Interviewer: The target is HPr from Succinivibrionaceae, a small carrier protein of the bacterial phosphotransferase system, and the site is a strand and its neighbouring helix. The binder is a nanobody.

The target sequence is: MSLEMDIEINGKHGLHVRPCASLVKICNSDPEVKVKIRNTSENSPYVDGKSMMQVSTLRASYGQTLHFVIDGNNATQMAERIAEFLSRLD

The starting nanobody is: QLQLVESGGGLVQAGGSMRLSCAASGFSSDYSMGWHRQAPGKQRELVAKIRDDTTYYDDSVKGRFTISRDNTKNTVYLQMNSLKVEDTAVYYCAALERTGRTIKLYWGQGTQVTVSS

Predicted complex (target, then binder):
Amino acid sequence: MSLEMDIEINGKHGLHVRPCASLVKICNSDPEVKVKIRNTSENSPYVDGKSMMQVSTLRASYGQTLHFVIDGNNATQMAERIAEFLSRLD
Amino acid sequence: QLQLVESGGGLVQAGGSMRLSCAASGFSSDYSMGWHRQAPGKQRELVAKIRDDTTYYDDSVKGRFTISRDNTKNTVYLQMNSLKVEDTAVYYCAALERTGRTIKLYWGQGTQVTVSS
Repeated sequence: MSLEMDIEINGKHGLHVRPCASLVKICNSDPEVKVKIRNTSENSPYVDGKSMMQVSTLRASYGQTLHFVIDGNNATQMAERIAEFLSRLD
Repeated sequence: QLQLVESGGGLVQAGGSMRLSCAASGFSSDYSMGWHRQAPGKQRELVAKIRDDTTYYDDSVKGRFTISRDNTKNTVYLQMNSLKVEDTAVYYCAALERTGRTIKLYWGQGTQVTVSS
């Protein structure tokens, strides 16, 4: 199952190193689910949500939007976990 | 438009009970709802969520809080029993709506719950 989700970054410090690491950890919590992410505000390419190096290039600032493509049997649950985490920034 | 409206918050003594309500409007039939809370100086945390008849609770509230849904009113309730001072927080209703392949997250304005000793 392939799902798409947009999340506006509402943390004043944006997606800095610490929340990037947490997001990557969530994405790796289910090996059967694939996560691709882009910063649509910066028109970035898609990155692998399971790669800290790639996720760190997103550089999402306050007010910018990340677009997620989530594929797998538990894609809905992964989407919920990601959305709940990002709502708690800062 | 899509709206979530919380009600029912206020002041209550420790050991007491309170029920929060969240009315949803404009949503499709494929959505889940939940409650989050944010205590002073803390991060917002998930408290409970419900999709269809499946419920989920944070360990800190299991056995004390009950989430339920009235589909005829498109309203979700959080029954909070045996309240503790630690439950003091702003409580936010949230909805996660699925339309085809697209998922969107919606938030209410929040309602204050204060538990006094």

How do they meet?

Designer: Every structure and outcome here is predicted, and none rests on a binding measurement. Numbering runs sequentially along each chain, without an antibody scheme. The nanobody's CDR3 loop lies against the target strand from Ser2 to Asp6, making backbone hydrogen bonds to Glu4. The nanobody also covers the target helix, where small Ala79 and Ala83 sit beside acidic Glu80 and Glu84.

Interviewer: Call the best design so far the incumbent. Would S32Y+R98M+R101N strengthen its grip?

Designer: No, the predicted grip weakens. In the incumbent, CDR1's Ser32 grazes target Glu80. In CDR3, Arg98 rests on target Met1 and Leu3, while Arg101 hydrogen-bonds to target Ser2 and forms a salt bridge with Glu4. The variant has no reliable placement. Losing positive charge may matter, but no edit can be singled out.

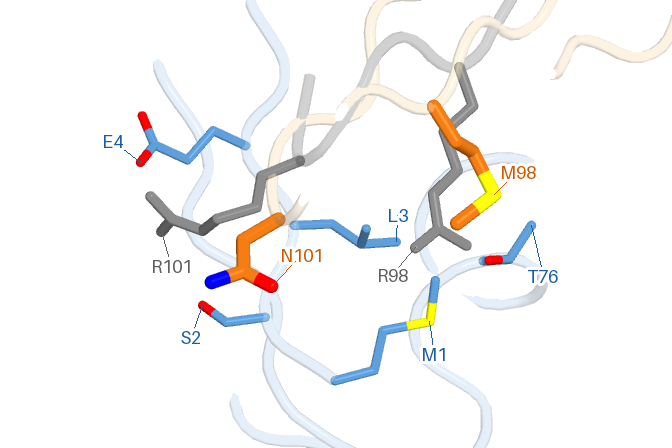
R101N and R98M, with old side chains gray and new ones orange, near target Met1, Ser2, Leu3 and Glu4 in blue. Dashes in these pictures mark polar contacts in a single prediction; a bond that most other predictions lack is treated as absent in the text.

Interviewer: I'm worried K49Y might wreck binding. Should I be?

Designer: Yes, binding is predicted to worsen. Lys49 in CDR2 forms a salt bridge with target Glu80. The tyrosine variant cannot be placed with confidence, plausibly because a bulky neutral ring cannot replace that charge pairing.

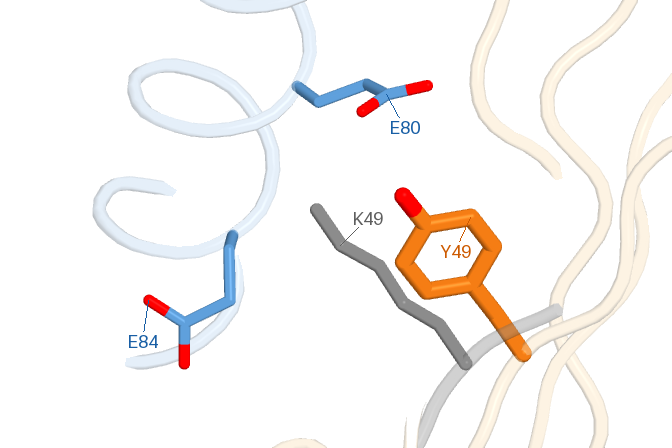
K49Y beside target Glu80 and Glu84.

Interviewer: Rate I103L: helps, hurts, or neutral?

Designer: Neutral, as modelled, so isoleucine stays. Ile103 in CDR3 nestles against target Leu3 and Met5, and its backbone bonds to that of Glu4. Leucine, equally large and also hydrophobic, preserves those contacts.

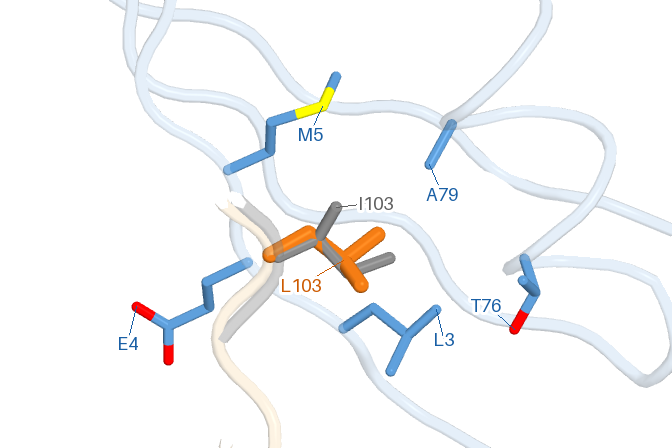
I103L among target Leu3, Glu4, Met5 and Ala79.

Interviewer: Is the binder improved by I103N?

Designer: It appears not; predicted binding worsens. No dependable pose emerges. Asparagine would put a polar amide against target Leu3 and Met5, probably giving up bonds to water with little in return.

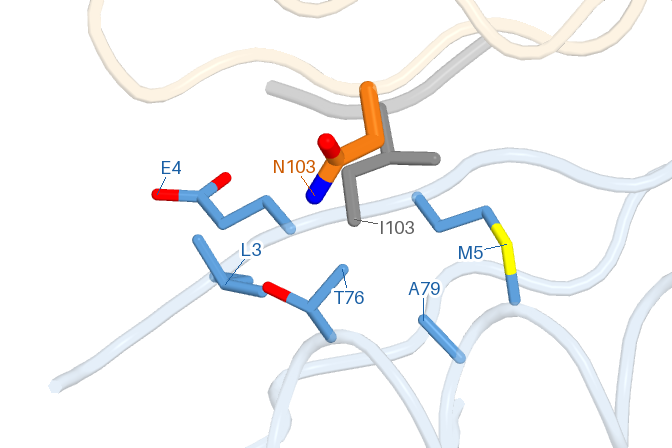
I103N overlaid on the incumbent's pose, near target Leu3, Glu4 and Met5.

Interviewer: Would S32G+R98G+R101E tighten the hold?

Designer: No, it is expected to loosen, and the variant's position is uncertain. The glycines remove side chains near target Glu80, Met1 and Leu3 and add flexibility, while binder Glu101 puts an acid where arginine pairs with target Glu4. Repulsion is plausible, though these effects cannot be separated.

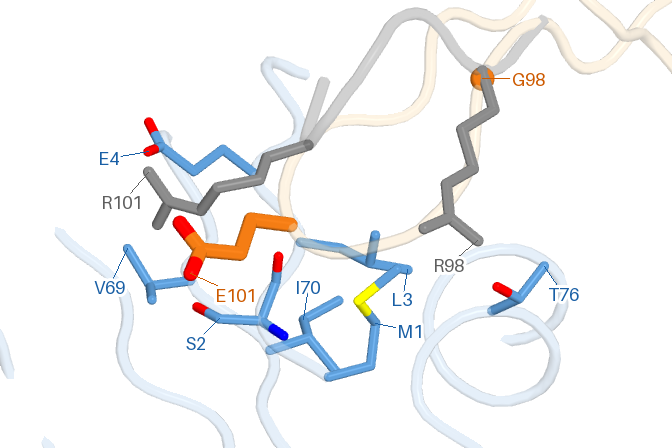
R101E and R98G overlaid on the incumbent's pose, near target Met1, Ser2, Leu3 and Glu4.

Interviewer: Should I worry about R101L+I103Q+L105Y?

Designer: Yes, computed binding declines. These edits remove the charge facing target Glu4, put a polar group by target Leu3 and Met5, and enlarge CDR3's Leu105, which sits on target Ala83. Any could contribute, and there is no trustworthy pose to inspect.

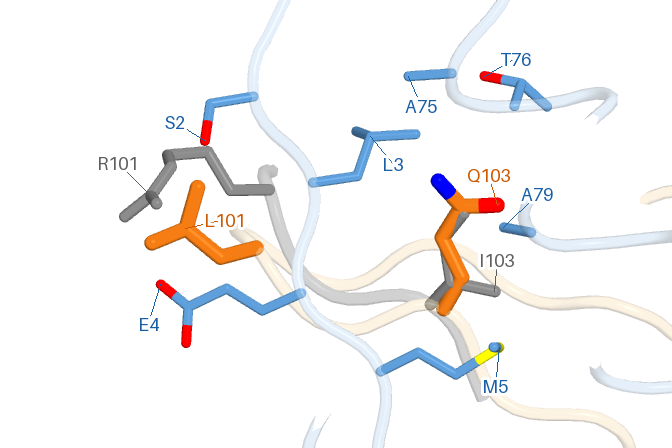
I103Q and R101L overlaid on the incumbent's pose, near target Ser2, Leu3, Glu4 and Met5.

Interviewer: Does L96Y+R98L+T102R help, hurt, or do neither?

Designer: It helps predicted binding, and this variant becomes the incumbent. All three edits are in CDR3. Tyr96 keeps leucine's contact with target Glu80 and reaches Glu84, adding packing and a hydrogen bond. Where binder Thr102 only brushes target Glu4, arginine forms salt bridges with Glu4 and Asp6. Binder Leu98 touches target Met1 and Leu3 more lightly than arginine does, and binder Ile103 trades target Leu3 for Ala79. Broader helix coverage and better charge matching may both contribute, but the credit belongs to the set.

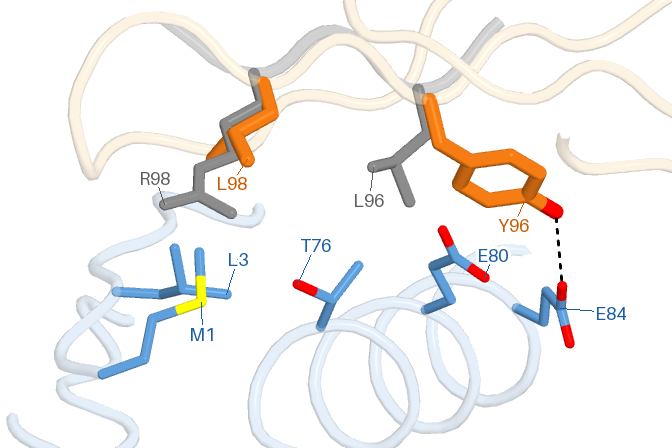
L96Y and R98L with target Met1, Leu3, Glu80 and Glu84.

Interviewer: Is this incumbent improved by K49M+Y96N+L98M?

Designer: It appears not; modelled binding is far worse, with no settled pose. Methionine cannot keep binder Lys49's salt bridges, now to both target Glu80 and Glu84, and asparagine offers those residues less surface than tyrosine. These seem likelier causes than changing the binder's lightly engaged Leu98, though nothing here isolates them.

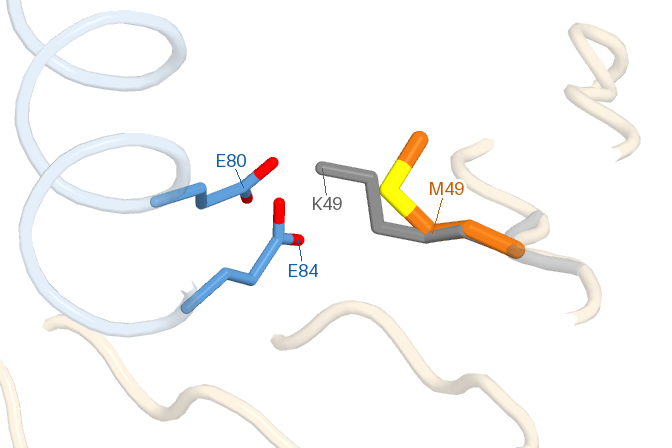
K49M overlaid on the incumbent's pose, beside target Glu80 and Glu84.

Interviewer: Would K49H+Y96R+R102H strengthen the grip?

Designer: No, it greatly weakens the predicted grip. Histidine is mostly uncharged at neutral pH, so it probably substitutes poorly for binder Lys49 and Arg102 opposite the target's acids. Binder Arg96 adds a charge but sacrifices the ring against the helix. The new contacts are too uncertain to read.

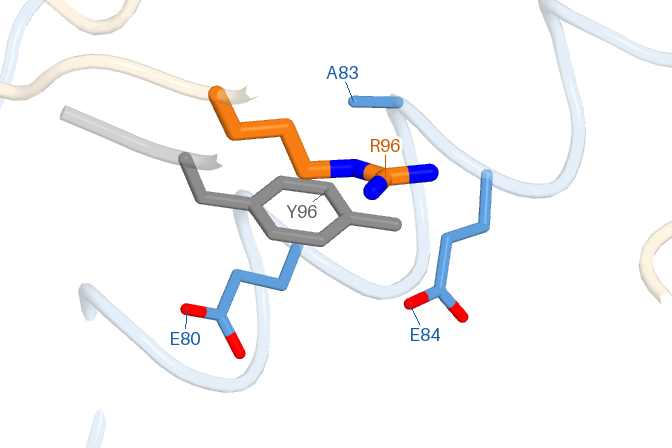
Y96R near target Glu80, Ala83 and Glu84.

Interviewer: I'm worried S32G+R102G+I103D might spoil binding. Should I be?

Designer: Yes, binding is predicted to fall sharply, and no clear pose remains. In this incumbent, Ser32 hydrogen-bonds to target Glu80 and Arg102 pairs with target Glu4 and Asp6. Both side chains vanish, while an acid replaces the isoleucine against target Met5 and Ala79. The damage may be shared.

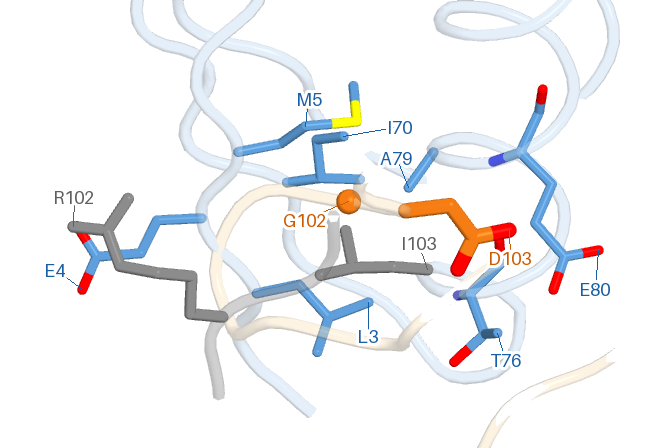
I103D and R102G overlaid on the incumbent's pose, near target Glu4, Met5 and Ala79.

Interviewer: Rate Y96F: helps, hurts, or neutral?

Designer: It helps greatly in the prediction, giving a new incumbent. Removing the hydroxyl costs the hydrogen bond to target Glu84, yet the ring still lies against Glu80 and Glu84 and now also meets Ala83. Glutamates have nonpolar stems, and with alanine these may form a patch better suited to a plain ring. A hydrogen bond that competes with water can be worth less than close packing.

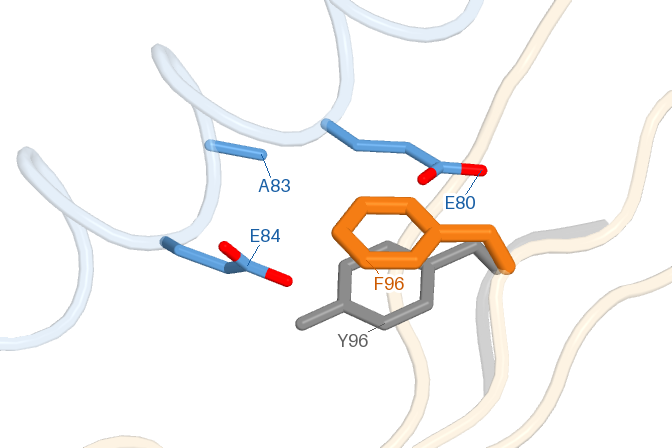
Y96F with target Glu80, Ala83 and Glu84.

Interviewer: Does K49A improve the binder?

Designer: It appears not; computed binding becomes much worse. Alanine cannot make lysine's salt bridge to target Glu80, and the variant finds no convincing placement. As with K49Y, a lone edit here is harmful, suggesting that the position needs lysine's charge and reach.

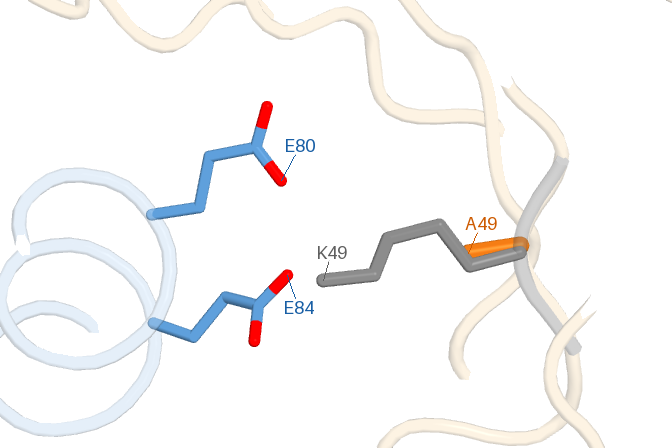
K49A overlaid on the incumbent's pose, beside target Glu80 and Glu84.

Interviewer: Would Y56T strengthen the hold?

Designer: No, predicted binding stays roughly level. Neither residue at this CDR2 position touches the target consistently, which probably explains the indifference. The incumbent keeps Tyr56.

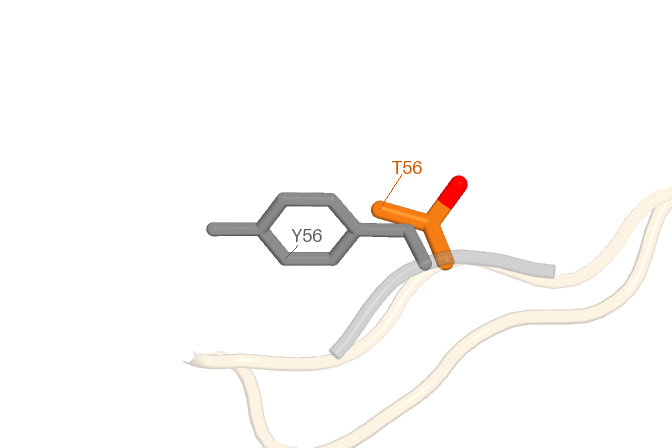
Y56T, with no target residue close enough to draw.

Interviewer: Should I worry about I103L on the present incumbent?

Designer: No, it seems to leave modelled binding alone. Leucine retains the backbone bond to target Glu4 and the contact with Ala79, though it loses isoleucine's contact with Met5. A similar hydrophobic side chain again appears adequate, but without a gain, Ile103 stays.

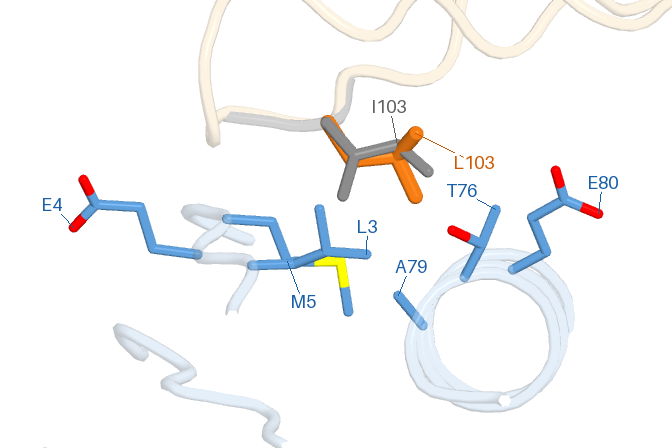
I103L near target Glu4, Met5 and Ala79.

Interviewer: How do you rate Y31A: helpful, harmful, or neutral?

Designer: Helpful, by prediction, and it is carried into the incumbent. Neither tyrosine nor alanine at this CDR1 position makes a lasting target contact, so direct contacts do not explain the gain. Elsewhere, binder Leu98 now settles against target Leu3. Removing the ring may let the loops adjust, but that is an inference.

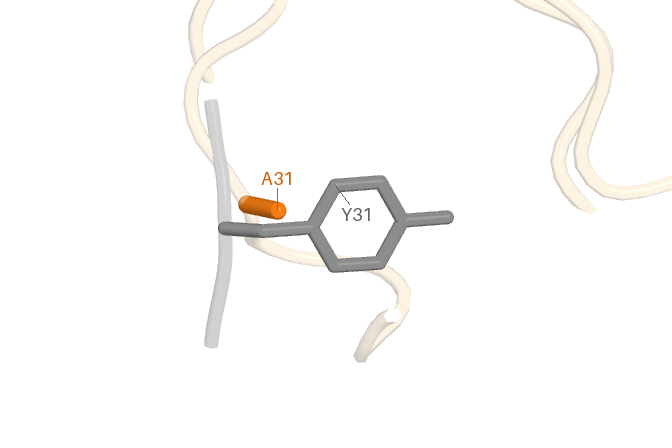
Y31A, with no target residue near enough to show.

Interviewer: Is the binder improved by I103D alone?

Designer: It appears not; expected binding drops steeply, leaving no credible pose. Isoleucine lies against target Met5 and Ala79. Aspartate would press a charge onto that nonpolar patch, with target acids nearby. Together with I103N, this suggests that polar side chains fit poorly here.

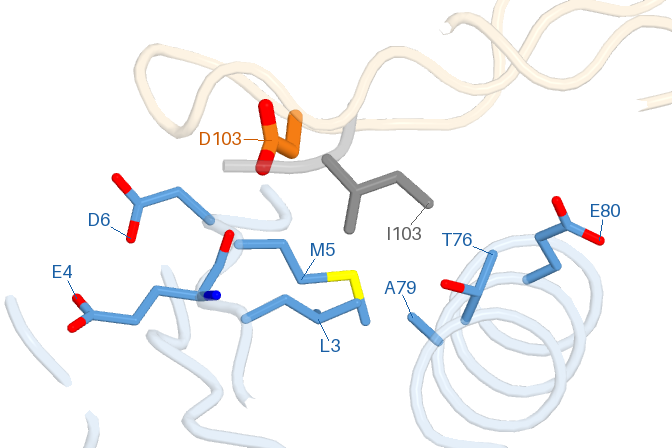
I103D overlaid on the incumbent's pose, near target Glu4, Met5, Asp6, Ala79 and Glu80.

Interviewer: Would S32I strengthen how the binder grips the target?

Designer: No, the predicted grip is far weaker. Serine only skims target Glu80 in this incumbent, whereas isoleucine presses against it. However, salt bridges from binder Arg51 to target Glu80 and from binder Lys49 to target Glu84 disappear, as does binder Gln43's hydrogen bond to the backbone of target Arg88. The extra bulk seems to disturb the wider fit along the helix.

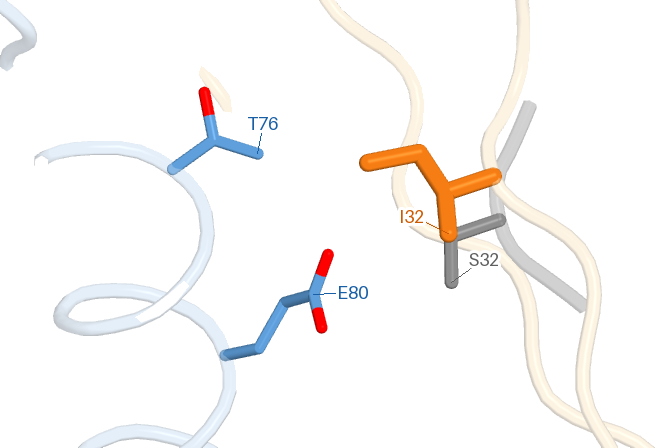
S32I beside target Thr76 and Glu80.

Interviewer: Which design is best overall?

Designer: The one carrying Y31A+L96F+R98L+T102R. It is predicted to bind far better than the start, with a confidently modelled interface.

Its sequence is: QLQLVESGGGLVQAGGSMRLSCAASGFSSDASMGWHRQAPGKQRELVAKIRDDTTYYDDSVKGRFTISRDNTKNTVYLQMNSLKVEDTAVYYCAAFELTGRRIKLYWGQGTQVTVSS

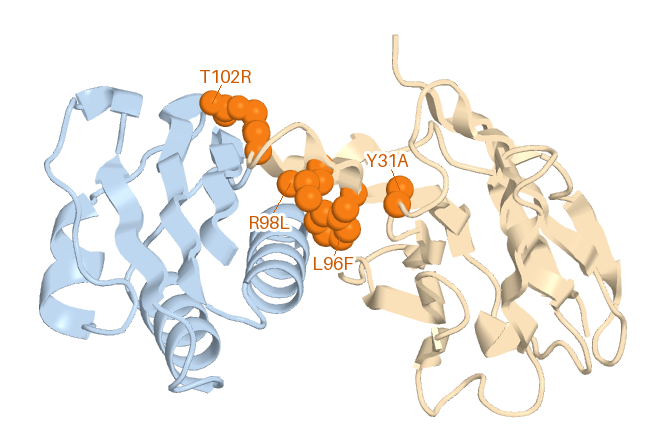
The whole final complex, with the target pale blue, the binder pale orange and side chains that differ from the start as orange spheres.

Interviewer: What does this target want from a binder?

Designer: The predictions favor hydrophobic packing flanked by positive charges. On the binder, position 96 prefers a nonpolar ring over target Glu80, Ala83 and Glu84. Position 103 takes isoleucine or leucine near target Met5 and Ala79, and its backbone joins that of binder Arg101 in bonding to target Glu4. For charge, binder Lys49 pairs with target Glu80 and Glu84, Arg51 with target Glu80, and Arg102 with target Asp6, though only Lys49 is tested alone.

Binder Leu98 and Leu105 add packing against target Leu3 and Ala83, respectively, while framework His36, Gln43 and Trp107 meet target Glu84, Arg88 and Ser87. In CDR1, the predictions favor small residues, with alanine at 31 and serine at 32. They argue against replacing the binder's Lys49, making position 103 polar or acidic, or adding bulk at 32 that gains a local contact at the expense of the surrounding salt bridges.